The target is the PTS EIIB type-1 domain of the sucrose-specific PTS system EIIBC component from Klebsiella pneumoniae.

Target sequence: EQISRSLLPLLGGKENIASAAHCATRLRLVLVDDALADQQAIGKIDGVKGCFRNAGQMQIIFGTGVVNKVYAAFIQAAGISESS

Starting minibinder: SRPMLRAAIRRYLAQLERRVADLEAVAKQPKNYSEGEISRILSIMDRIARKLERAQSRLAALEALEN

Predicted structure:
């Protein structure tokens, strides 16, 4: 919950999210404008284990069992559909 | 079988936890790691996550049929 609330502004707001997906330990995001995201600040959020850019995506690493709750809250706050 | 799927799920979760710890180490000292090393760890995690999702889906389907 609080992670999702902190994350969205650091990503440049909901308008900057082109797509989002998740797996067991990470959130994978395609952004409209990468420059609007503060990758270092995202990495400092409590619960985030790392934040990297890889394969054209921003990849945010969480511990096991955390990402599903973060993703659900993030999708609701951003108003976007889950992609596989 | 369901016991085998539960055992596989436990193993995949443990493997993912180890890879998360690897990425925590990268985040603490990023200059000691190349982008190739990071990409390799992420690729391994993708493979394990796909196996985990398949196992969880199979287990859920079996439980639904029996209940």
């Amino acid at each position: 919950e609080q992670i999702s609330r902190s994350l969205l502004p650091l990503l440049g707001g909901k308008e900057n999210i082109a797509s989002a997906a998740h797996c067991a330990t990470r959130l994978r995001l395609v952004l409209v404008d990468d420059a609007l995201a503060d990758q270092q600040a995202i990495g400092k959020i409590d619960g985030v284990k790392g934040c990297f850019r890889n394969a054209g995506q921003m990849q945010i690493i969480f511990g096991t069992g955390v990402v599903n709750k973060v993703y659900a809250a993030f999708i609701q706050a951003a108003g976007i559909s889950e992609s596989s | 079988s369901r016991p085998m799927l539960r055992a596989a799920i436990r193993r995949y979760l443990a493997q993912l936890e180890r890879r998360v710890a690897d990425l925590e180490a990268v985040a603490k000292q990023p200059k000691n790691y190349s982008e190739g090393e990071i990409s390799r760890i992420l690729s391994i995690m993708d493979r394990i996550a796909r196996k985990l999702e398949r196992a969880q889906s199979r287990l859920a389907a079996l439980e639904a049929l029996e209940n």

All structures and outcomes here come from computational prediction and scoring of the interface, not from measurement.

The first mutant, V20Y/S39W/D46Y, puts large aromatics at one position in the binder's first helix and two in its second. The starting design, which is the current lead, cannot be placed reliably on the target, so what its residues touch is unknown. Computed binding goes down. The mutant has no dependable placement either, leaving no contacts to explain the loss.

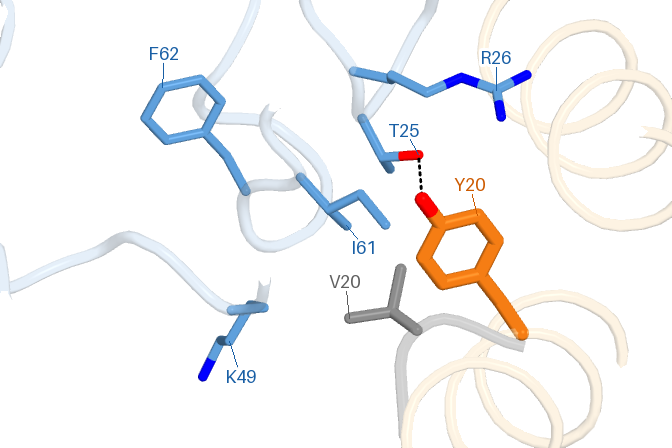
V20Y near target Thr25, Lys49 and Ile61, with the old side chain gray, the new one orange and target residues blue. Only one of the repeated predictions is pictured each time, with dashes for its possible hydrogen bonds; some don't hold up in repeat predictions, and the text doesn't count them.

R11S/L42F/Q56E removes a positive charge from helix 1, while helix 2 gains an aromatic ring and an acid. The predicted effect is negative. The binder's position remains uncertain, and the roles of charge and bulk cannot be separated.

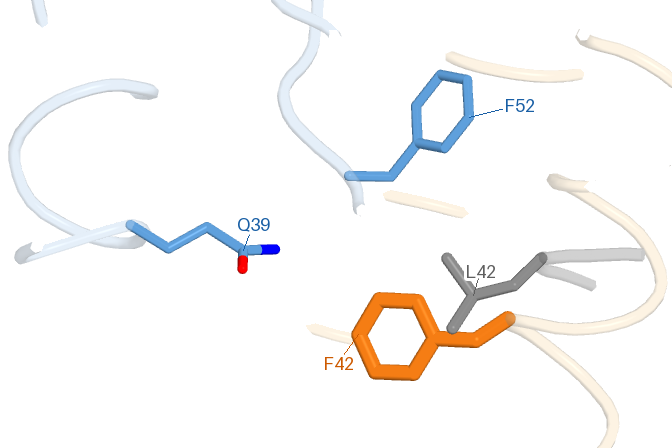
L42F with target Gln39 and Phe52, the old binder overlaid on the new pose.

E24W/L42F/L52W replaces a helix 1 glutamate and two helix 2 leucines with aromatics. The score is essentially unchanged and the current lead stays, although a defined pose appears. Binder Trp24 lies against target Lys49, Gly50, Phe52 and Ile61 and hydrogen bonds to the Lys49 backbone. Binder Phe42 meets target Arg26, Phe52, Gln59 and Ile61, while binder Trp52 covers target Thr64 and Gly65. Plausible contacts alone evidently do not guarantee a gain.

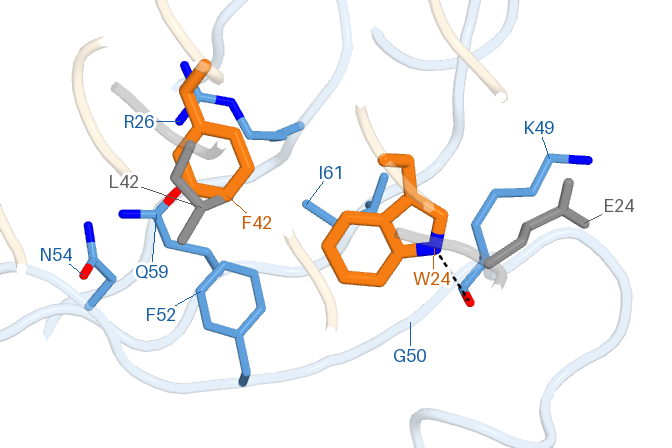
L42F and E24W among target Arg26, Lys49, Gly50, Phe52 and Ile61.

In V20E/I38V/L52I, a helix 1 valine becomes an acid, and two aliphatic side chains in helix 2 change conservatively. Computed binding holds about level, with no trustworthy pose to interpret, and the replacements are not kept.

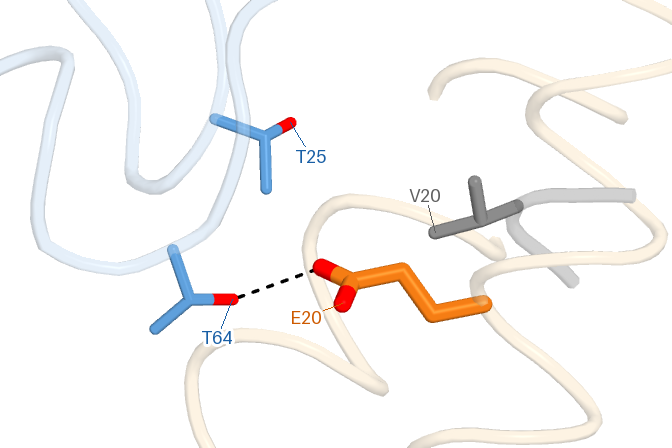
V20E with target Thr25 and Thr64, the old binder overlaid on the new pose.

S39K/L42F/S57A combines the phenylalanine with lysine and alanine in place of two helix 2 serines. This mutant is inferior by the score. It settles into no clear position, so the cause stays open.

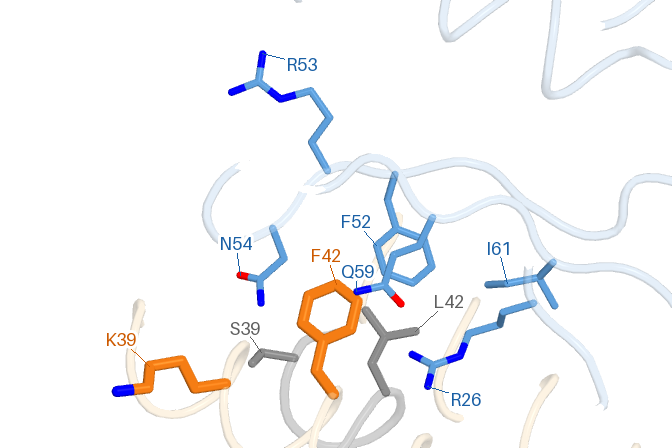
L42F and S39K near target Arg26, Phe52, Arg53 and Asn54.

S39Q/D46Q/A49I lengthens a polar side chain, neutralizes an acid and adds branched hydrophobic bulk along helix 2. By the model, it is less likely to bind, and there are no reliable contacts to say why.

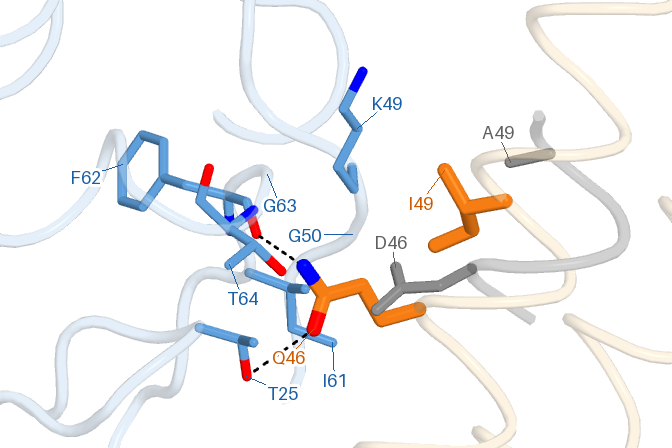
D46Q and A49I with target Thr25, Lys49, Ile61 and Thr64, the old binder overlaid on the new pose.

L42F/A49D/Q56E accompanies the phenylalanine with two new acids on helix 2. Computed binding falls below that of the starting design. The docking is again too uncertain to assign blame.

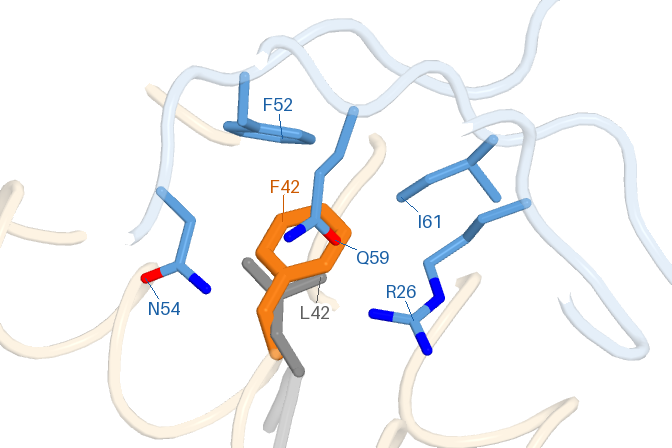
L42F beside target Arg26, Phe52, Asn54, Gln59 and Ile61.

A27N/L42F pairs the same ring with an amide in place of a helix 1 alanine. The modelled interface improves, and this mutant becomes the current lead. Binder Asn27 rests on target Gly50, and binder Phe42 sits against the target's strand residues Arg26, Phe52, Asn54, Gln59 and Ile61. A flat ring suits such a sheet surface, while glycine leaves the backbone accessible to an amide. Since earlier mutants containing L42F bring no gain, the two replacements may work together, one holding each helix, though neither is tested alone.

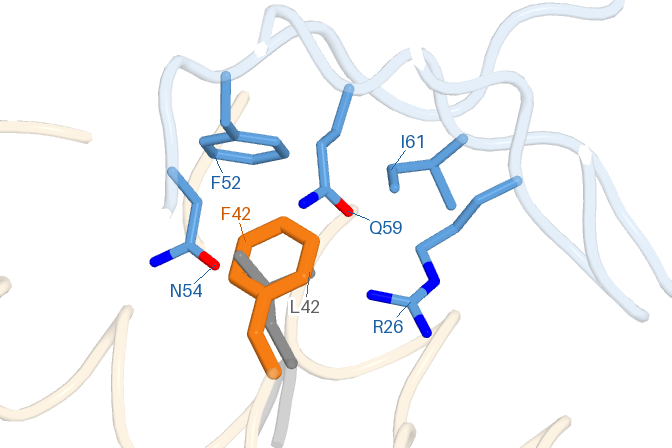
L42F and the surrounding target residues Arg26, Phe52, Asn54, Gln59 and Ile61.

E17T/E24W/F42T alters both helices. In the current lead, Glu17 hydrogen bonds to target loop residue Thr64, Glu24 leans on target Lys49, and Phe42 covers the sheet. The predicted effect is strongly negative, and the defined pose is lost. Threonine is probably too short to stand in for either the glutamate or the ring, but the individual costs are unknown.

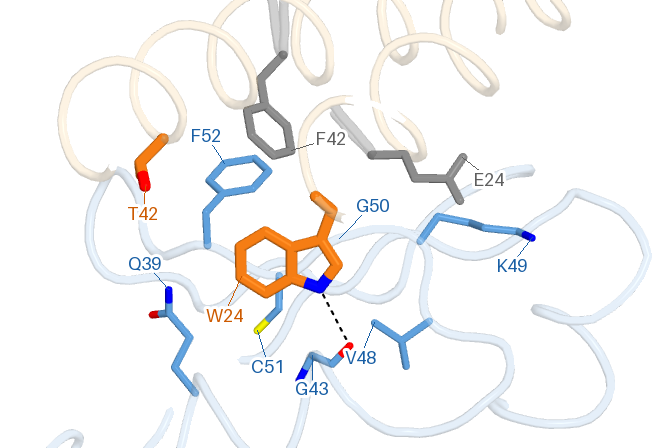
E24W and F42T with target Gln39, Lys49, Gly50 and Phe52.

L13Y/E17S/F42E changes the same glutamate and ring, along with helix 1 residue Leu13, which only grazes target Thr64. Computed binding drops sharply, leaving no credible pose. Serine may fail to reach Thr64, and a carboxylate is likely a poor partner for target Phe52 and Ile61, even with the target's Arg26 nearby.

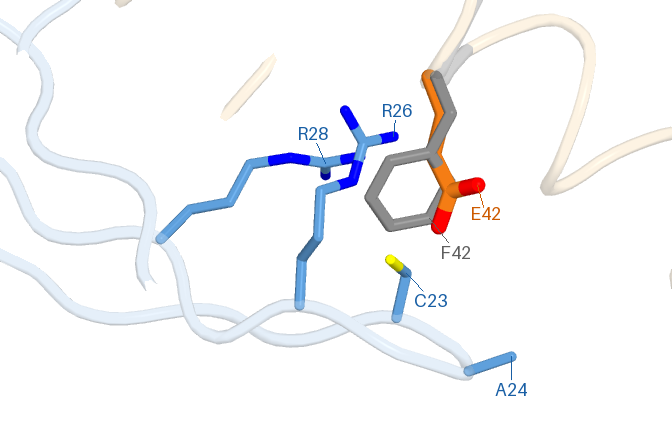
F42E with target Cys23, Ala24, Arg26 and Arg28, the old binder overlaid on the new pose.

E35L/A49D/E53R replaces three helix 2 residues that have no consistent contact with the target. The mutant is superior by the score, and all three replacements pass into the current lead. Binder Asp49 now touches target Cys23 and forms a salt bridge with target Arg26, which also pairs with binder Asp46. The binder's Leu35 and Arg53 make no lasting contact, so the new bridge is the likeliest contributor, although it is not isolated. A49D also appears in the unfavorable L42F/A49D/Q56E, which suggests that its value depends on the rest of the binder holding it in place.

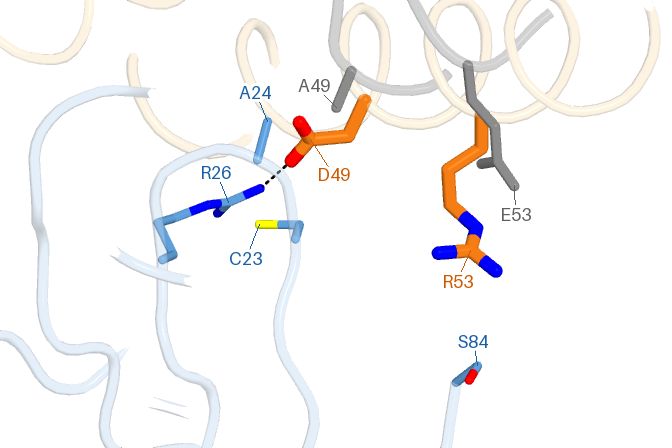
A49D and E53R with target Cys23, Ala24, Arg26 and Ser84.

D46E/L52W/R53L stays on helix 2, where Asp46 bridges to target Arg26, Leu52 brushes target Ala24, and Arg53 has no regular partner. The modelled interface deteriorates badly, and the binder's placement becomes uncertain. An extra methylene could spoil the salt bridge geometry despite preserving charge. The tryptophan, compatible with a pose earlier, or the loss of arginine could also matter here.

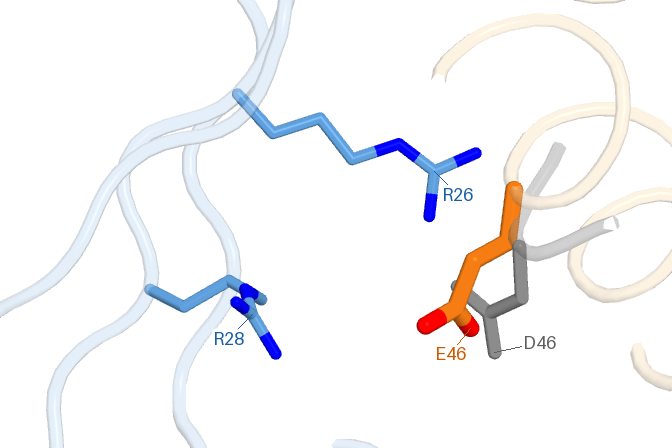
D46E beside target Arg26 and Arg28.

N27A/F42L/D49A restores three starting residues. In the current lead, Asn27 contacts target Lys49 and Gly50 and hydrogen bonds to the Lys49 backbone, Phe42 lies on the sheet, and Asp49 engages target Cys23 and Arg26. The model rates this mutant far less likely to bind and finds no firm pose. Only E35L/E53R now distinguishes it from the start, so those two replacements are not enough to establish the interface.

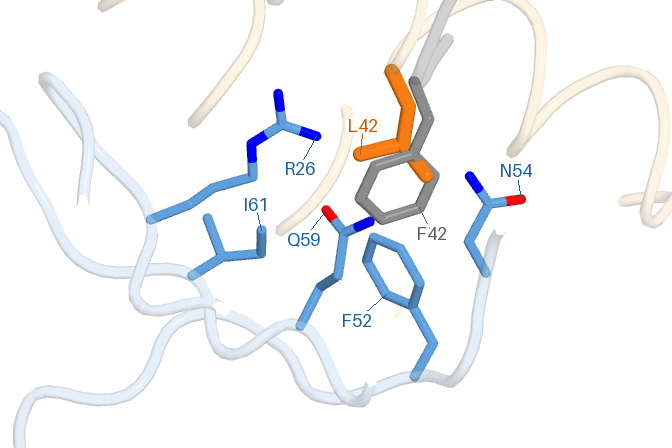
F42L among target Arg26, Phe52, Asn54, Gln59 and Ile61.

L16T/L23V/N27D concerns helix 1, where Leu16 skims target Ala24 and Thr25, Leu23 nestles against target Phe52 and Ile61, and Asn27 bonds to the target backbone. The result is far inferior by the score, with no reliable placement. Aspartate's side chain cannot donate a hydrogen bond as asparagine's can, which may break the backbone link. Threonine and valine are also shorter than leucine and less suited to a helix, offering another explanation.

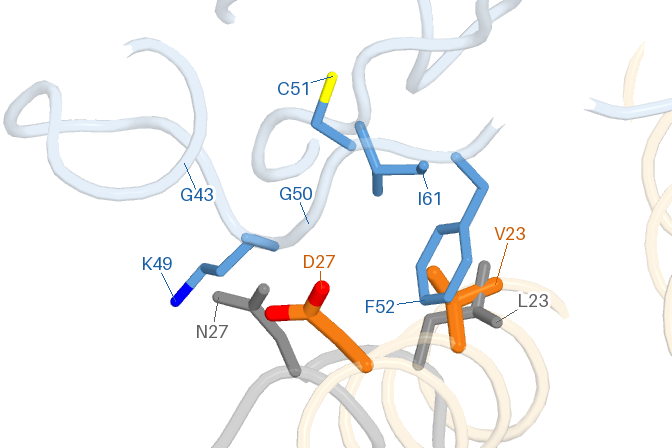
N27D and L23V near target Lys49, Gly50, Cys51, Phe52 and Ile61.

N27V/F42L/D49A exchanges the backbone-binding amide for valine, again with leucine replacing the ring on the sheet and alanine replacing an acid paired with target Arg26. Computed binding goes down steeply, and the pose is no longer defined. Valine, like alanine, has no side-chain hydrogen bond to offer, and it apparently cannot make up for the other changes.

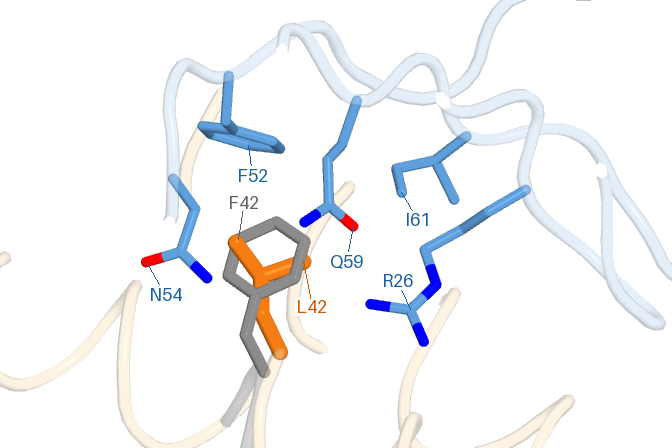
F42L shown with target Arg26, Phe52, Asn54, Gln59 and Ile61.

V26I/N27Q/S39K enlarges three binder residues: Val26 on target Phe52, Asn27 on target Lys49 and Gly50, and Ser39 at the edge of target Asn54. The predicted effect is slightly positive, making this the current lead. Binder Ile26 keeps the Phe52 contact, and Lys39 still only grazes Asn54. Binder Gln27 stays over Gly50, but its hydrogen bond moves from the backbone of target Lys49 to that of Cys51. The longer amide or fuller hydrophobic packing may account for the small gain.

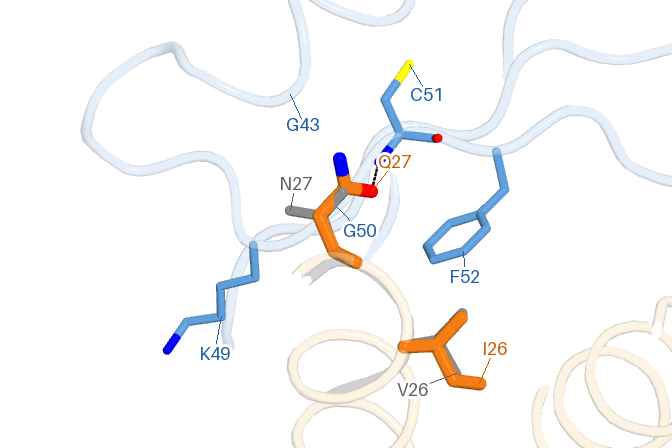
N27Q and V26I near target Lys49, Gly50, Cys51 and Phe52.

This mutant is the best design overall and carries V26I/A27Q/E35L/S39K/L42F/A49D/E53R relative to the start. It is far superior to the starting design by the score, though its interface is predicted with only moderate confidence.

Final sequence: SRPMLRAAIRRYLAQLERRVADLEAIQKQPKNYSLGEIKRIFSIMDRIDRKLRRAQSRLAALEALEN

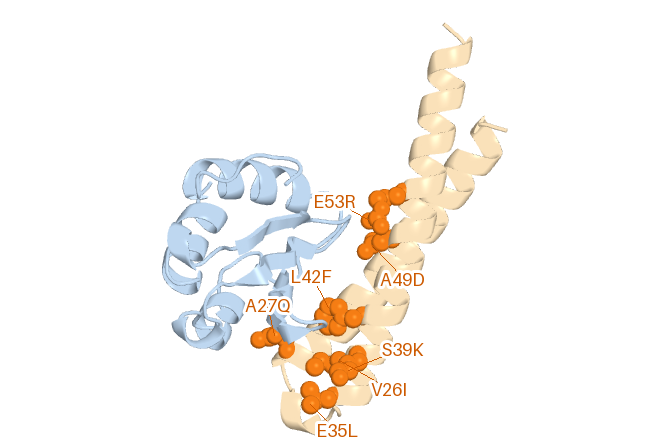
The final complex, with the target pale blue, the binder pale orange and side chains that differ from the start as orange spheres.

For this target, the predictions favor hydrophobic cover over the sheet around its Phe52 and Ile61. The binder supplies that with an aromatic ring at position 42 and aliphatic side chains at 20, 23 and 26. Around this core, they favor a neutral amide at binder position 27 that reaches the backbone beside target Gly50, and short acids at 46 and 49 that pair with target Arg26, against which binder Met45 also rests. Binder Glu17 adds hydrogen bonding to target Thr64, and binder Glu24 lies along target Lys49.

Once that interface is present, the predictions disfavor mutants that trade the binder's Phe42 for leucine, threonine or glutamate, remove the amide at 27 or the acid at 49, shorten Glu17 or Leu23, or lengthen Asp46. Each of these replacements is tested in company with others, so the evidence is strongest for keeping the ring, the amide and the acids together.